# Side-chain changes in an antibody against a Halorientalis NAD-binding protein

An aspartate sits in a surface loop of the target, just ahead of a short strand, offering an antibody both a negative charge and a stretch of backbone for hydrogen bonding. The target is an NAD-binding protein from Halorientalis, possibly a single domain of it. All structures and outcomes here are computed, and none has been tested experimentally.

Target sequence: MTLVKKGRPSLGCSGDSPTVVVVGRRAAKALAVHLDETTTVRYASSDQQLVRQATNAGLDAGCVDETDAGSLCPVTEHADAAVVVFDSNRSTLLTAQLLRVCCNVEDVFATVTEPAHVDAFEGTGIRLLDTQSWLAGIVREELALSAVDA

Starting antibody Fv: VH: QVQLVQSGAEVRKPGASVTVSCKTSGYGAHKRSIVWVRQAPGQGLEWMGVINRQDGKTYFAQKFKGRVTLTRDTSTSTVFMELSSLRSDDTAIYYCARLNWLAYGSKPTYVFLFWGQGTLVTVSS VL: DIVMTQSPLSLPVTPGEAASISCRSSQSLVDSKGDNRLDWYLQKPGQSPQLLIYLASELATGVPHRFSGSGSGTEFTLKISRVEAEDVGVYYCMQSLKGYTFGQGTKVEIK

This is the structural model for those sequences.
Amino acid sequence: MTLVKKGRPSLGCSGDSPTVVVVGRRAAKALAVHLDETTTVRYASSDQQLVRQATNAGLDAGCVDETDAGSLCPVTEHADAAVVVFDSNRSTLLTAQLLRVCCNVEDVFATVTEPAHVDAFEGTGIRLLDTQSWLAGIVREELALSAVDA
Amino acid sequence: QVQLVQSGAEVRKPGASVTVSCKTSGYGAHKRSIVWVRQAPGQGLEWMGVINRQDGKTYFAQKFKGRVTLTRDTSTSTVFMELSSLRSDDTAIYYCARLNWLAYGSKPTYVFLFWGQGTLVTVSS
Amino acid sequence: DIVMTQSPLSLPVTPGEAASISCRSSQSLVDSKGDNRLDWYLQKPGQSPQLLIYLASELATGVPHRFSGSGSGTEFTLKISRVEAEDVGVYYCMQSLKGYTFGQGTKVEIK
Repeated sequence: MTLVKKGRPSLGCSGDSPTVVVVGRRAAKALAVHLDETTTVRYASSDQQLVRQATNAGLDAGCVDETDAGSLCPVTEHADAAVVVFDSNRSTLLTAQLLRVCCNVEDVFATVTEPAHVDAFEGTGIRLLDTQSWLAGIVREELALSAVDA
Repeated sequence: QVQLVQSGAEVRKPGASVTVSCKTSGYGAHKRSIVWVRQAPGQGLEWMGVINRQDGKTYFAQKFKGRVTLTRDTSTSTVFMELSSLRSDDTAIYYCARLNWLAYGSKPTYVFLFWGQGTLVTVSS
Repeated sequence: DIVMTQSPLSLPVTPGEAASISCRSSQSLVDSKGDNRLDWYLQKPGQSPQLLIYLASELATGVPHRFSGSGSGTEFTLKISRVEAEDVGVYYCMQSLKGYTFGQGTKVEIK
């Protein structure tokens, strides 16, 4: 997947890298920290304490109501993509659809952590990231390395 | 976590140049824009210019255009402000500050969120 | 160029009193999205400036709720409902619509 820079940068925006909005709670904040190393990232959450922690640590961060397009869309201004990270597929689907449909974010990624209701994302244009399968793969690889040492 | 650490105090004669460094640390230390603001003794704050550290583009207040040069060293996360053709009224504390995006009331903007400690530059004969 | 004018330039207060600082711009600070590009900074004695309020009325993180900002267009006000000893310092408004311009500052000090 190749992200294309589409908006005009402000004085504070990066020049060449895409801008990604990461929406969610603690896991989203952790993802935003890692992405910020190589990408222009904004972290958005309804959890004011997490937003304060992110801001004090130096991330670009904002408070939003994840269920309200009027609150979400301003933080997506000039963003090339969004990543939605919640514990439930229902919350993830709602916020991802608001970003895609109401805020016109062209590339919306959503993490899925449950097998239930994954088919509700069919036809939405939202790209799913199966974090459980990916994490399981990493753990199996680490277990294989430990067995070699045994 | 985020720190902006400036170089030490400088003394110069009129007509000389001075360079103040601003080393940043913390998330995005090498890619956030850095603004420069000065404060003459007993006076208010005055914006001088800004450097976008991703692409190196610079913008200056009209008063300082032609005398201020802003550069970056991405490998050390350091920005340099050079002021040339110094005059006695350039005696001031020079601050760097980092631009951060925030949207606490769902109204996004960029603000001078993290500031350096300031560097006193004294210009005297 | 946008000129920013603050009043008063000096504001002695008794702790517990309310304080009000005015900021006037030579042109409207409303941007194309309808937001007022006006921020407030506090510089406490011997310290670097710190953000208090952005976009005229939004409190920065960690700023006590006794601070509030209001105004639109060319007229803006910072209010402190009950001044505390830690609130002493110089308050600056700053426009961010066309470059950056600070007001002259308002020195708040205890009587």

Numbering runs sequentially along each chain. Antibody residues are marked heavy or light, and all others belong to the target.

At the start, the aspartate, D60, pairs with heavy R32 and hydrogen-bonds to heavy N100. Heavy W101 and heavy A103 in CDR-H3 bond backbone to backbone with the strand at A61 and C63, while CDR-H1 covers the helix carrying V33 and D36. Each mutant is made from, and compared with, the best design so far.

## Heavy N52R and S106T

Heavy N52R with heavy S106T is predicted to weaken binding. The CDR-H2 arginine, like the asparagine before it, only grazes the target. In CDR-H3, the serine packs against and hydrogen-bonds to S71, whereas threonine finds no lasting partner. The backbone bond between heavy W101 and A61 also disappears. Neither change is isolated, and both are dropped.

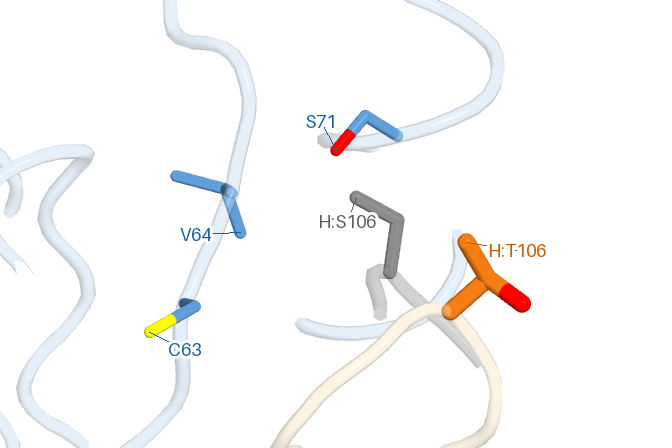
Heavy S106T near target C63, V64 and S71, with the old side chain gray, the new one orange and target residues blue. These views use one predicted model apiece and draw its polar contacts as dashes; the description keeps to bonds found in a majority of the models.

## Heavy V50R and Y110K

The mutant carrying heavy V50R and heavy Y110K ranks lower. Heavy position 50 makes no steady contact with either side chain. The CDR-H3 tyrosine lies against G12 and C13, and the flexible, charged lysine does not replace that flat packing surface. Heavy W101 again loses its backbone bond to A61.

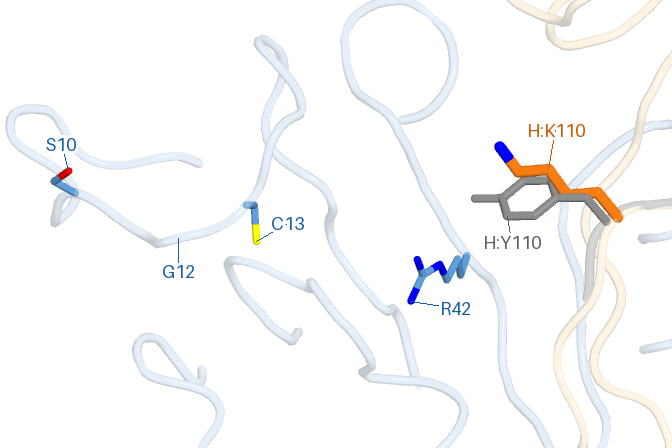
Heavy Y110K with target S10, G12, C13 and R42.

## Heavy S33D

Heavy S33D is predicted to strengthen binding and is carried forward. This CDR-H1 serine hydrogen-bonds to the backbone of L11, while the aspartate has no persistent contact. The antibody shifts on the target, so the benefit may be indirect; the local contacts do not explain it.

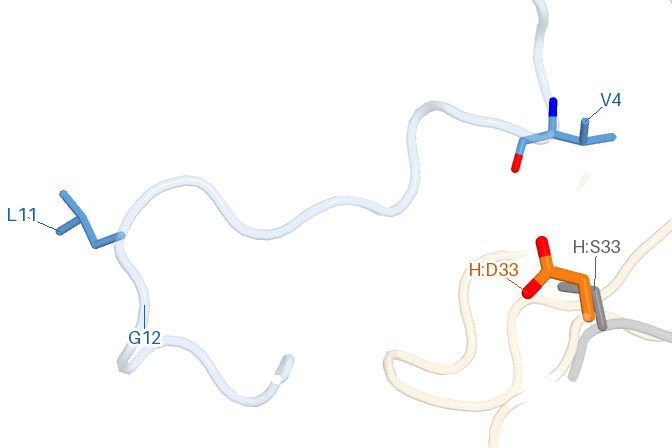
Heavy S33D with target V4, L11 and G12.

## Heavy D55N and L113K

Together, heavy D55N and heavy L113K are predicted to be damaging. The CDR-H2 asparagine gains a hydrogen bond to the S14 backbone, which the aspartate lacks. The lysine, like the leucine, barely reaches the helix at T55. The pose moves and heavy R32 loses its bond to the G58 backbone. A new hydrogen bond evidently does not guarantee a better design.

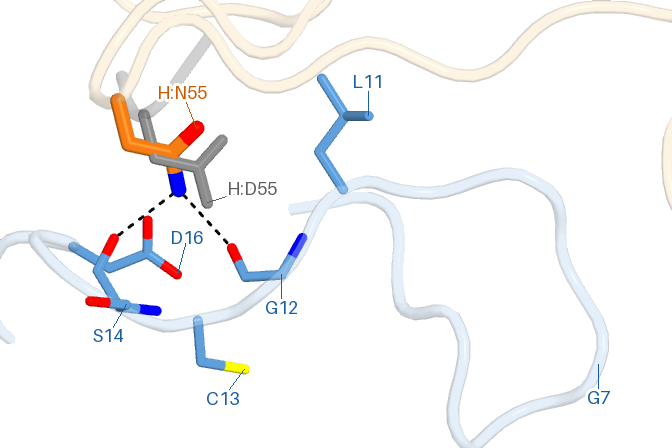
Heavy D55N with target G7, L11, G12, C13, S14 and D16.

## Heavy N52D, L102V and S106G

Combining heavy N52D, L102V and S106G gives a mutant that ranks higher and becomes the best design so far. The aspartate has no steady contact, and the valine, like the leucine, only brushes A61. Glycine gives up the serine's hydrogen bonds to S71, but heavy Y104 gains packing on T55 and light K33 on E77. A less bulky, more flexible CDR-H3 may settle better, although the credit cannot be divided among the changes.

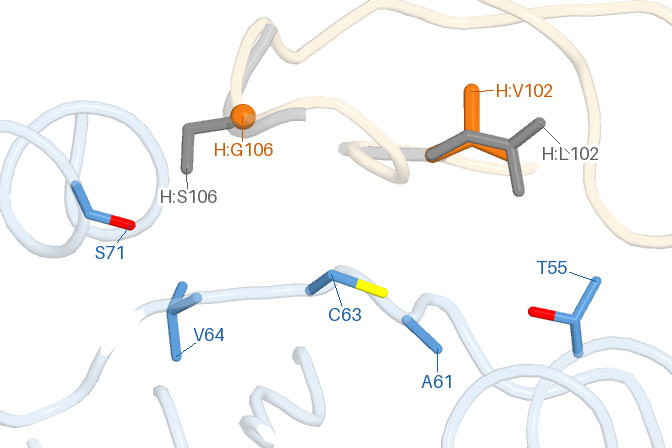
Heavy S106G and L102V with target T55, A61, C63, V64 and S71.

## Heavy Y27L and light K98E

Heavy Y27L with light K98E is predicted to be advantageous, and both are kept. The CDR-H1 tyrosine rests on V33 and A57; leucine keeps these and adds D36 and L59, though heavy G28 loses a backbone bond to D36. A branched aliphatic side chain plausibly suits this largely nonpolar patch. The CDR-L3 change swaps a marginal contact with T2 for one with K5, where an opposite charge could also help.

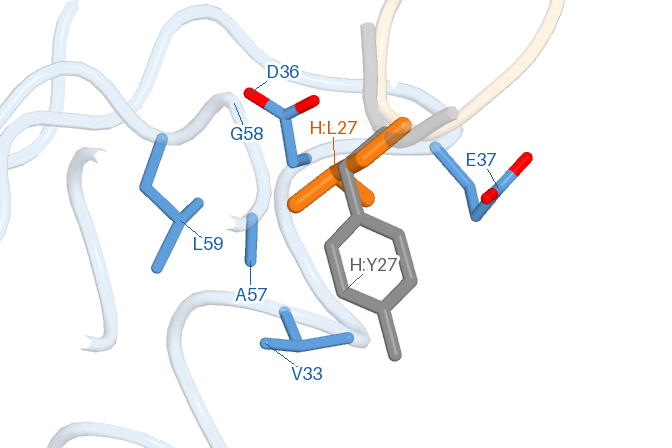
Heavy Y27L with target V33, D36, E37, A57, G58 and L59.

## Heavy R32D

On its own, heavy R32D is predicted to weaken binding. The arginine forms salt bridges with D36 and D60, whereas aspartate puts a negative charge next to D60. The pose shifts, heavy H30 loses its hydrogen bond to the E37 backbone, and heavy K31 loses its packing and hydrogen bond at D36. Repulsion in place of attraction is the likely cause.

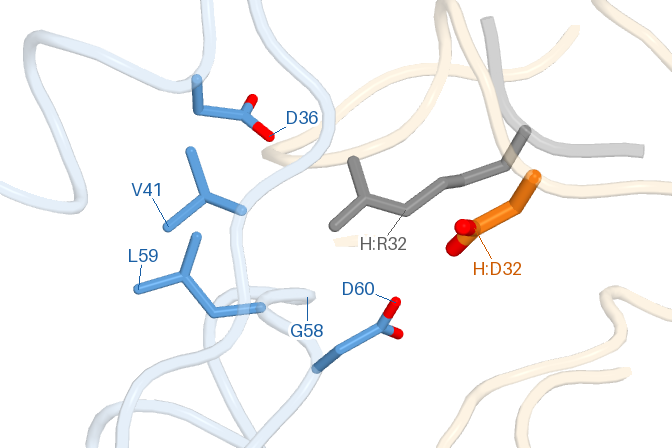
Heavy R32D with target D36, V41, G58, L59 and D60.

## Heavy G28T and D52E

Heavy G28T with heavy D52E ranks far lower. Threonine, like glycine, only skims D36, and glutamate loses the aspartate's faint contact with G12 and S14. The clearer losses are in neighbouring CDR-H1 residues: heavy H30 releases E37, and heavy K31 its salt bridge and packing with D36. The loop may need the backbone freedom of glycine, but the glutamate could share the blame.

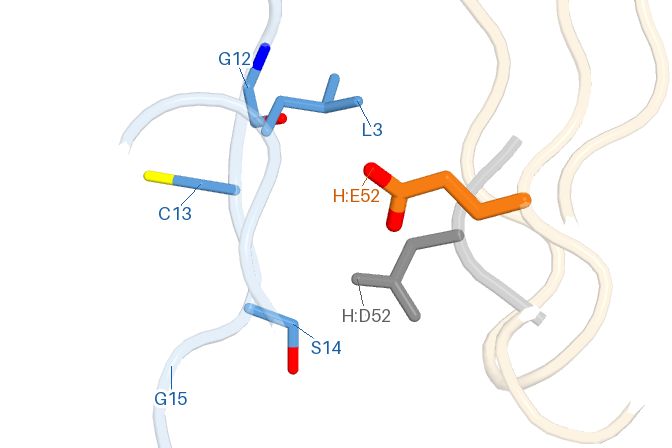
Heavy D52E with target L3, G12, C13, S14 and G15.

## Heavy N100A and light Y100K

Predicted binding weakens with heavy N100A and light Y100K. The asparagine hydrogen-bonds to D60 and to the backbone of G58 and L59, which alanine's methyl group cannot do. In CDR-L3, lysine loses the tyrosine's packing on P9. The antibody moves, and heavy A103 loses its backbone bond to A61. Either substitution could account for the decline.

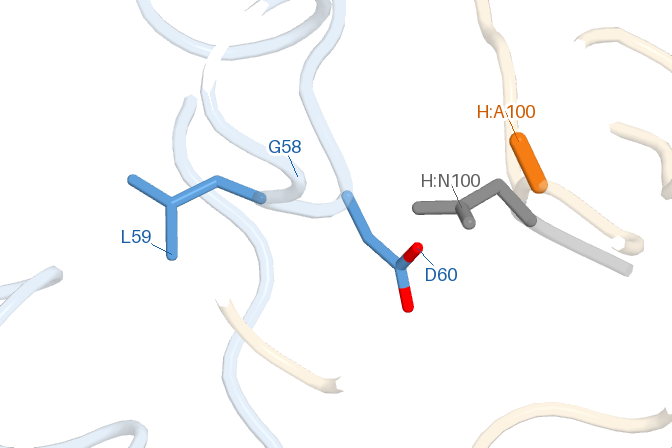
Heavy N100A with target G58, L59 and D60.

## Heavy L99R and N100K

Heavy L99R with heavy N100K is predicted to be severely damaging. Neither leucine nor arginine holds the target at heavy position 99. The lysine keeps a bond to G58 and forms a salt bridge with D60, but loses the bond to L59. In the shifted pose, the links from heavy R32 to D36 and heavy W101 to A61 break. Complementary charge apparently cannot make up for a disturbed fit.

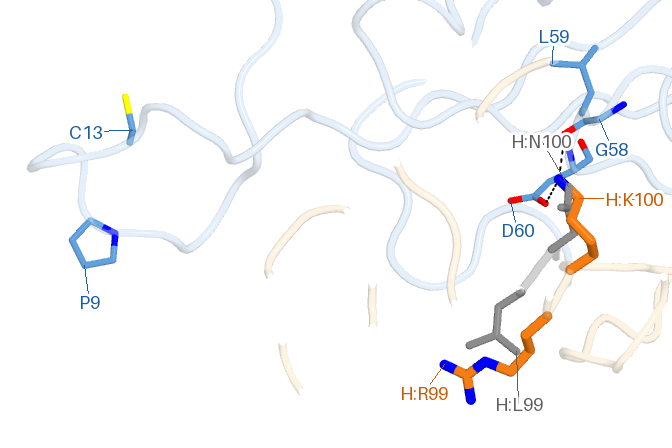
Heavy N100K and L99R with target P9, C13, G58, L59 and D60.

## Heavy D33F and N100K

With heavy D33F and heavy N100K, the design ranks much lower. No reliable pose emerges, so the new contacts cannot be read. The mutant replaces a small acid with a bulky ring and removes the asparagine that bonds to G58, L59 and D60. The lysine is common to this and the preceding mutant, which makes it a suspect without isolating it.

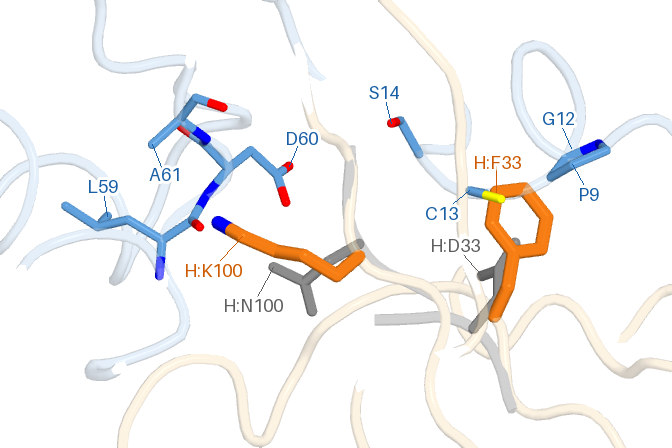
Heavy N100K and D33F, laid onto the earlier design's pose, with target P9, G12, C13, S14, L59, D60 and A61.

## Heavy L99Y

The single change heavy L99Y is predicted to weaken binding. Leucine has no steady contact here, and tyrosine reaches R8 and P9 only weakly. Although CDR-H1 gains contacts with G58, heavy W101 loses its backbone bond to A61. The larger side chain may displace CDR-H3 from the strand.

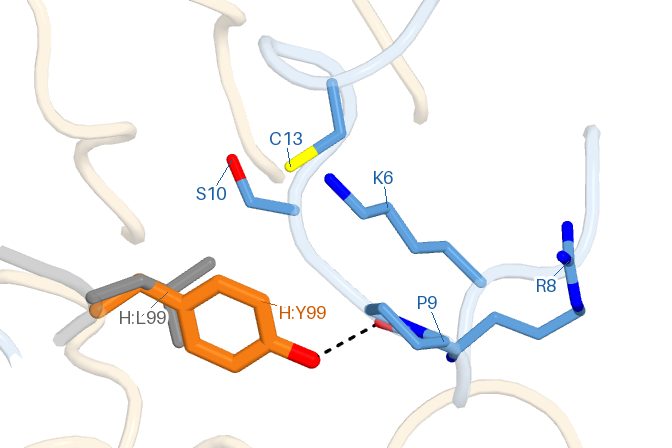
Heavy L99Y with target K6, R8, P9, S10 and C13.

## Heavy L27V and D33E

Heavy L27V with heavy D33E is predicted to be tolerated, ranking about level with the best design so far, which is retained. The shorter valine gives up V33 but adds G58 and a backbone bond with A57. Glutamate reaches L11, where aspartate makes no steady contact. Both changes preserve the chemical character of their positions, which may explain the tolerance.

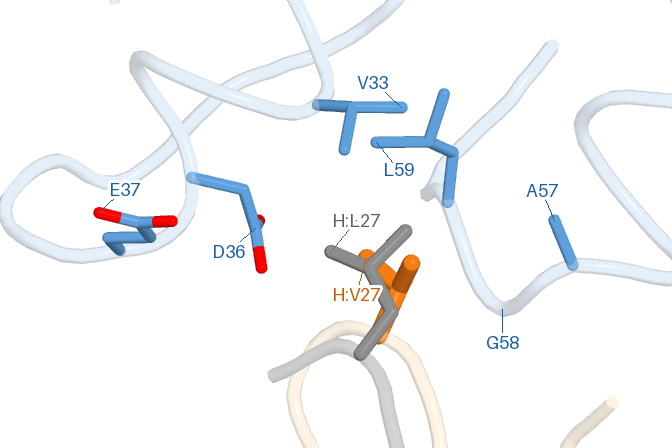
Heavy L27V with target V33, D36, E37, A57, G58 and L59.

## Heavy L27Y, Q54H and P108S

The combination of heavy L27Y, Q54H and P108S ranks lower. The restored tyrosine keeps V33 and A57 but loses D36 and L59. In CDR-H2, histidine packs against and hydrogen-bonds to D16, where glutamine only grazes T40. Serine abandons the proline's packing on P74. The pose shifts and heavy A103 loses its bond to A61, so the losses probably outweigh the new contact.

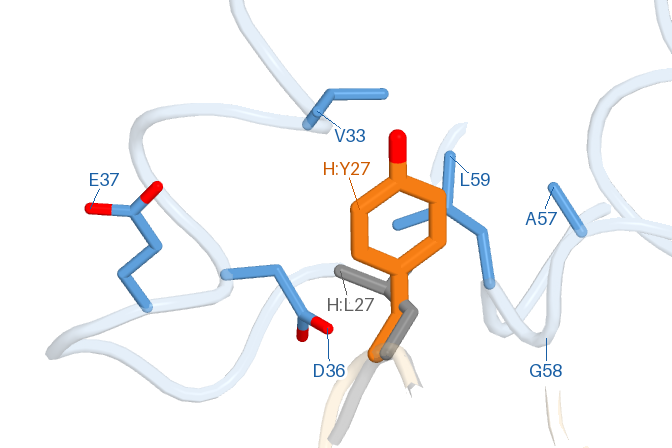
Heavy L27Y with target V33, D36, E37, A57, G58 and L59.

## What the target wants from a binder

The best design overall carries heavy Y27L, S33D, N52D, L102V and S106G with light K98E. It ranks far above the start, and its interface is predicted with confidence.

Final sequence: VH: QVQLVQSGAEVRKPGASVTVSCKTSGLGAHKRDIVWVRQAPGQGLEWMGVIDRQDGKTYFAQKFKGRVTLTRDTSTSTVFMELSSLRSDDTAIYYCARLNWVAYGGKPTYVFLFWGQGTLVTVSS VL: DIVMTQSPLSLPVTPGEAASISCRSSQSLVDSKGDNRLDWYLQKPGQSPQLLIYLASELATGVPHRFSGSGSGTEFTLKISRVEAEDVGVYYCMQSLEGYTFGQGTKVEIK

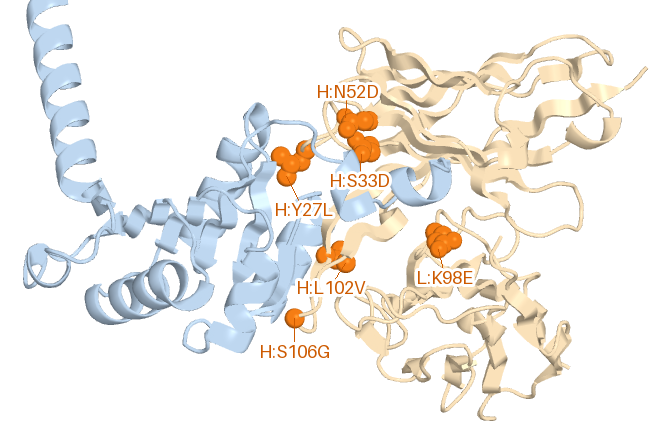
The whole final complex, with the target pale blue, the antibody pale orange and side chains that differ from the start as orange spheres.

The predictions favor an interface centred on target G58 to C63. Heavy N100 supplies a compact amide for G58, L59 and D60, while heavy W101 and A103 pair with the strand's backbone. Heavy W101 also packs on R42 and V75, and heavy Y104 on V51 and T55, though neither is varied. Every mutant that loses a backbone bond to A61 ranks lower.

The acidic D36 and D60 favor positive partners, namely heavy R32 and the unvaried heavy K31. The higher-ranking designs also have an aliphatic residue at heavy 27 and an acid at heavy 33, and the best keeps glycine at heavy 28, proline at heavy 108 and tyrosine at light 100.

Single changes argue against an acid at heavy 32 and tyrosine at heavy 99. Combined changes caution, less directly, against replacing heavy N100, even with a lysine that pairs with D60, and against gaining peripheral hydrogen bonds at the expense of the central backbone pairing.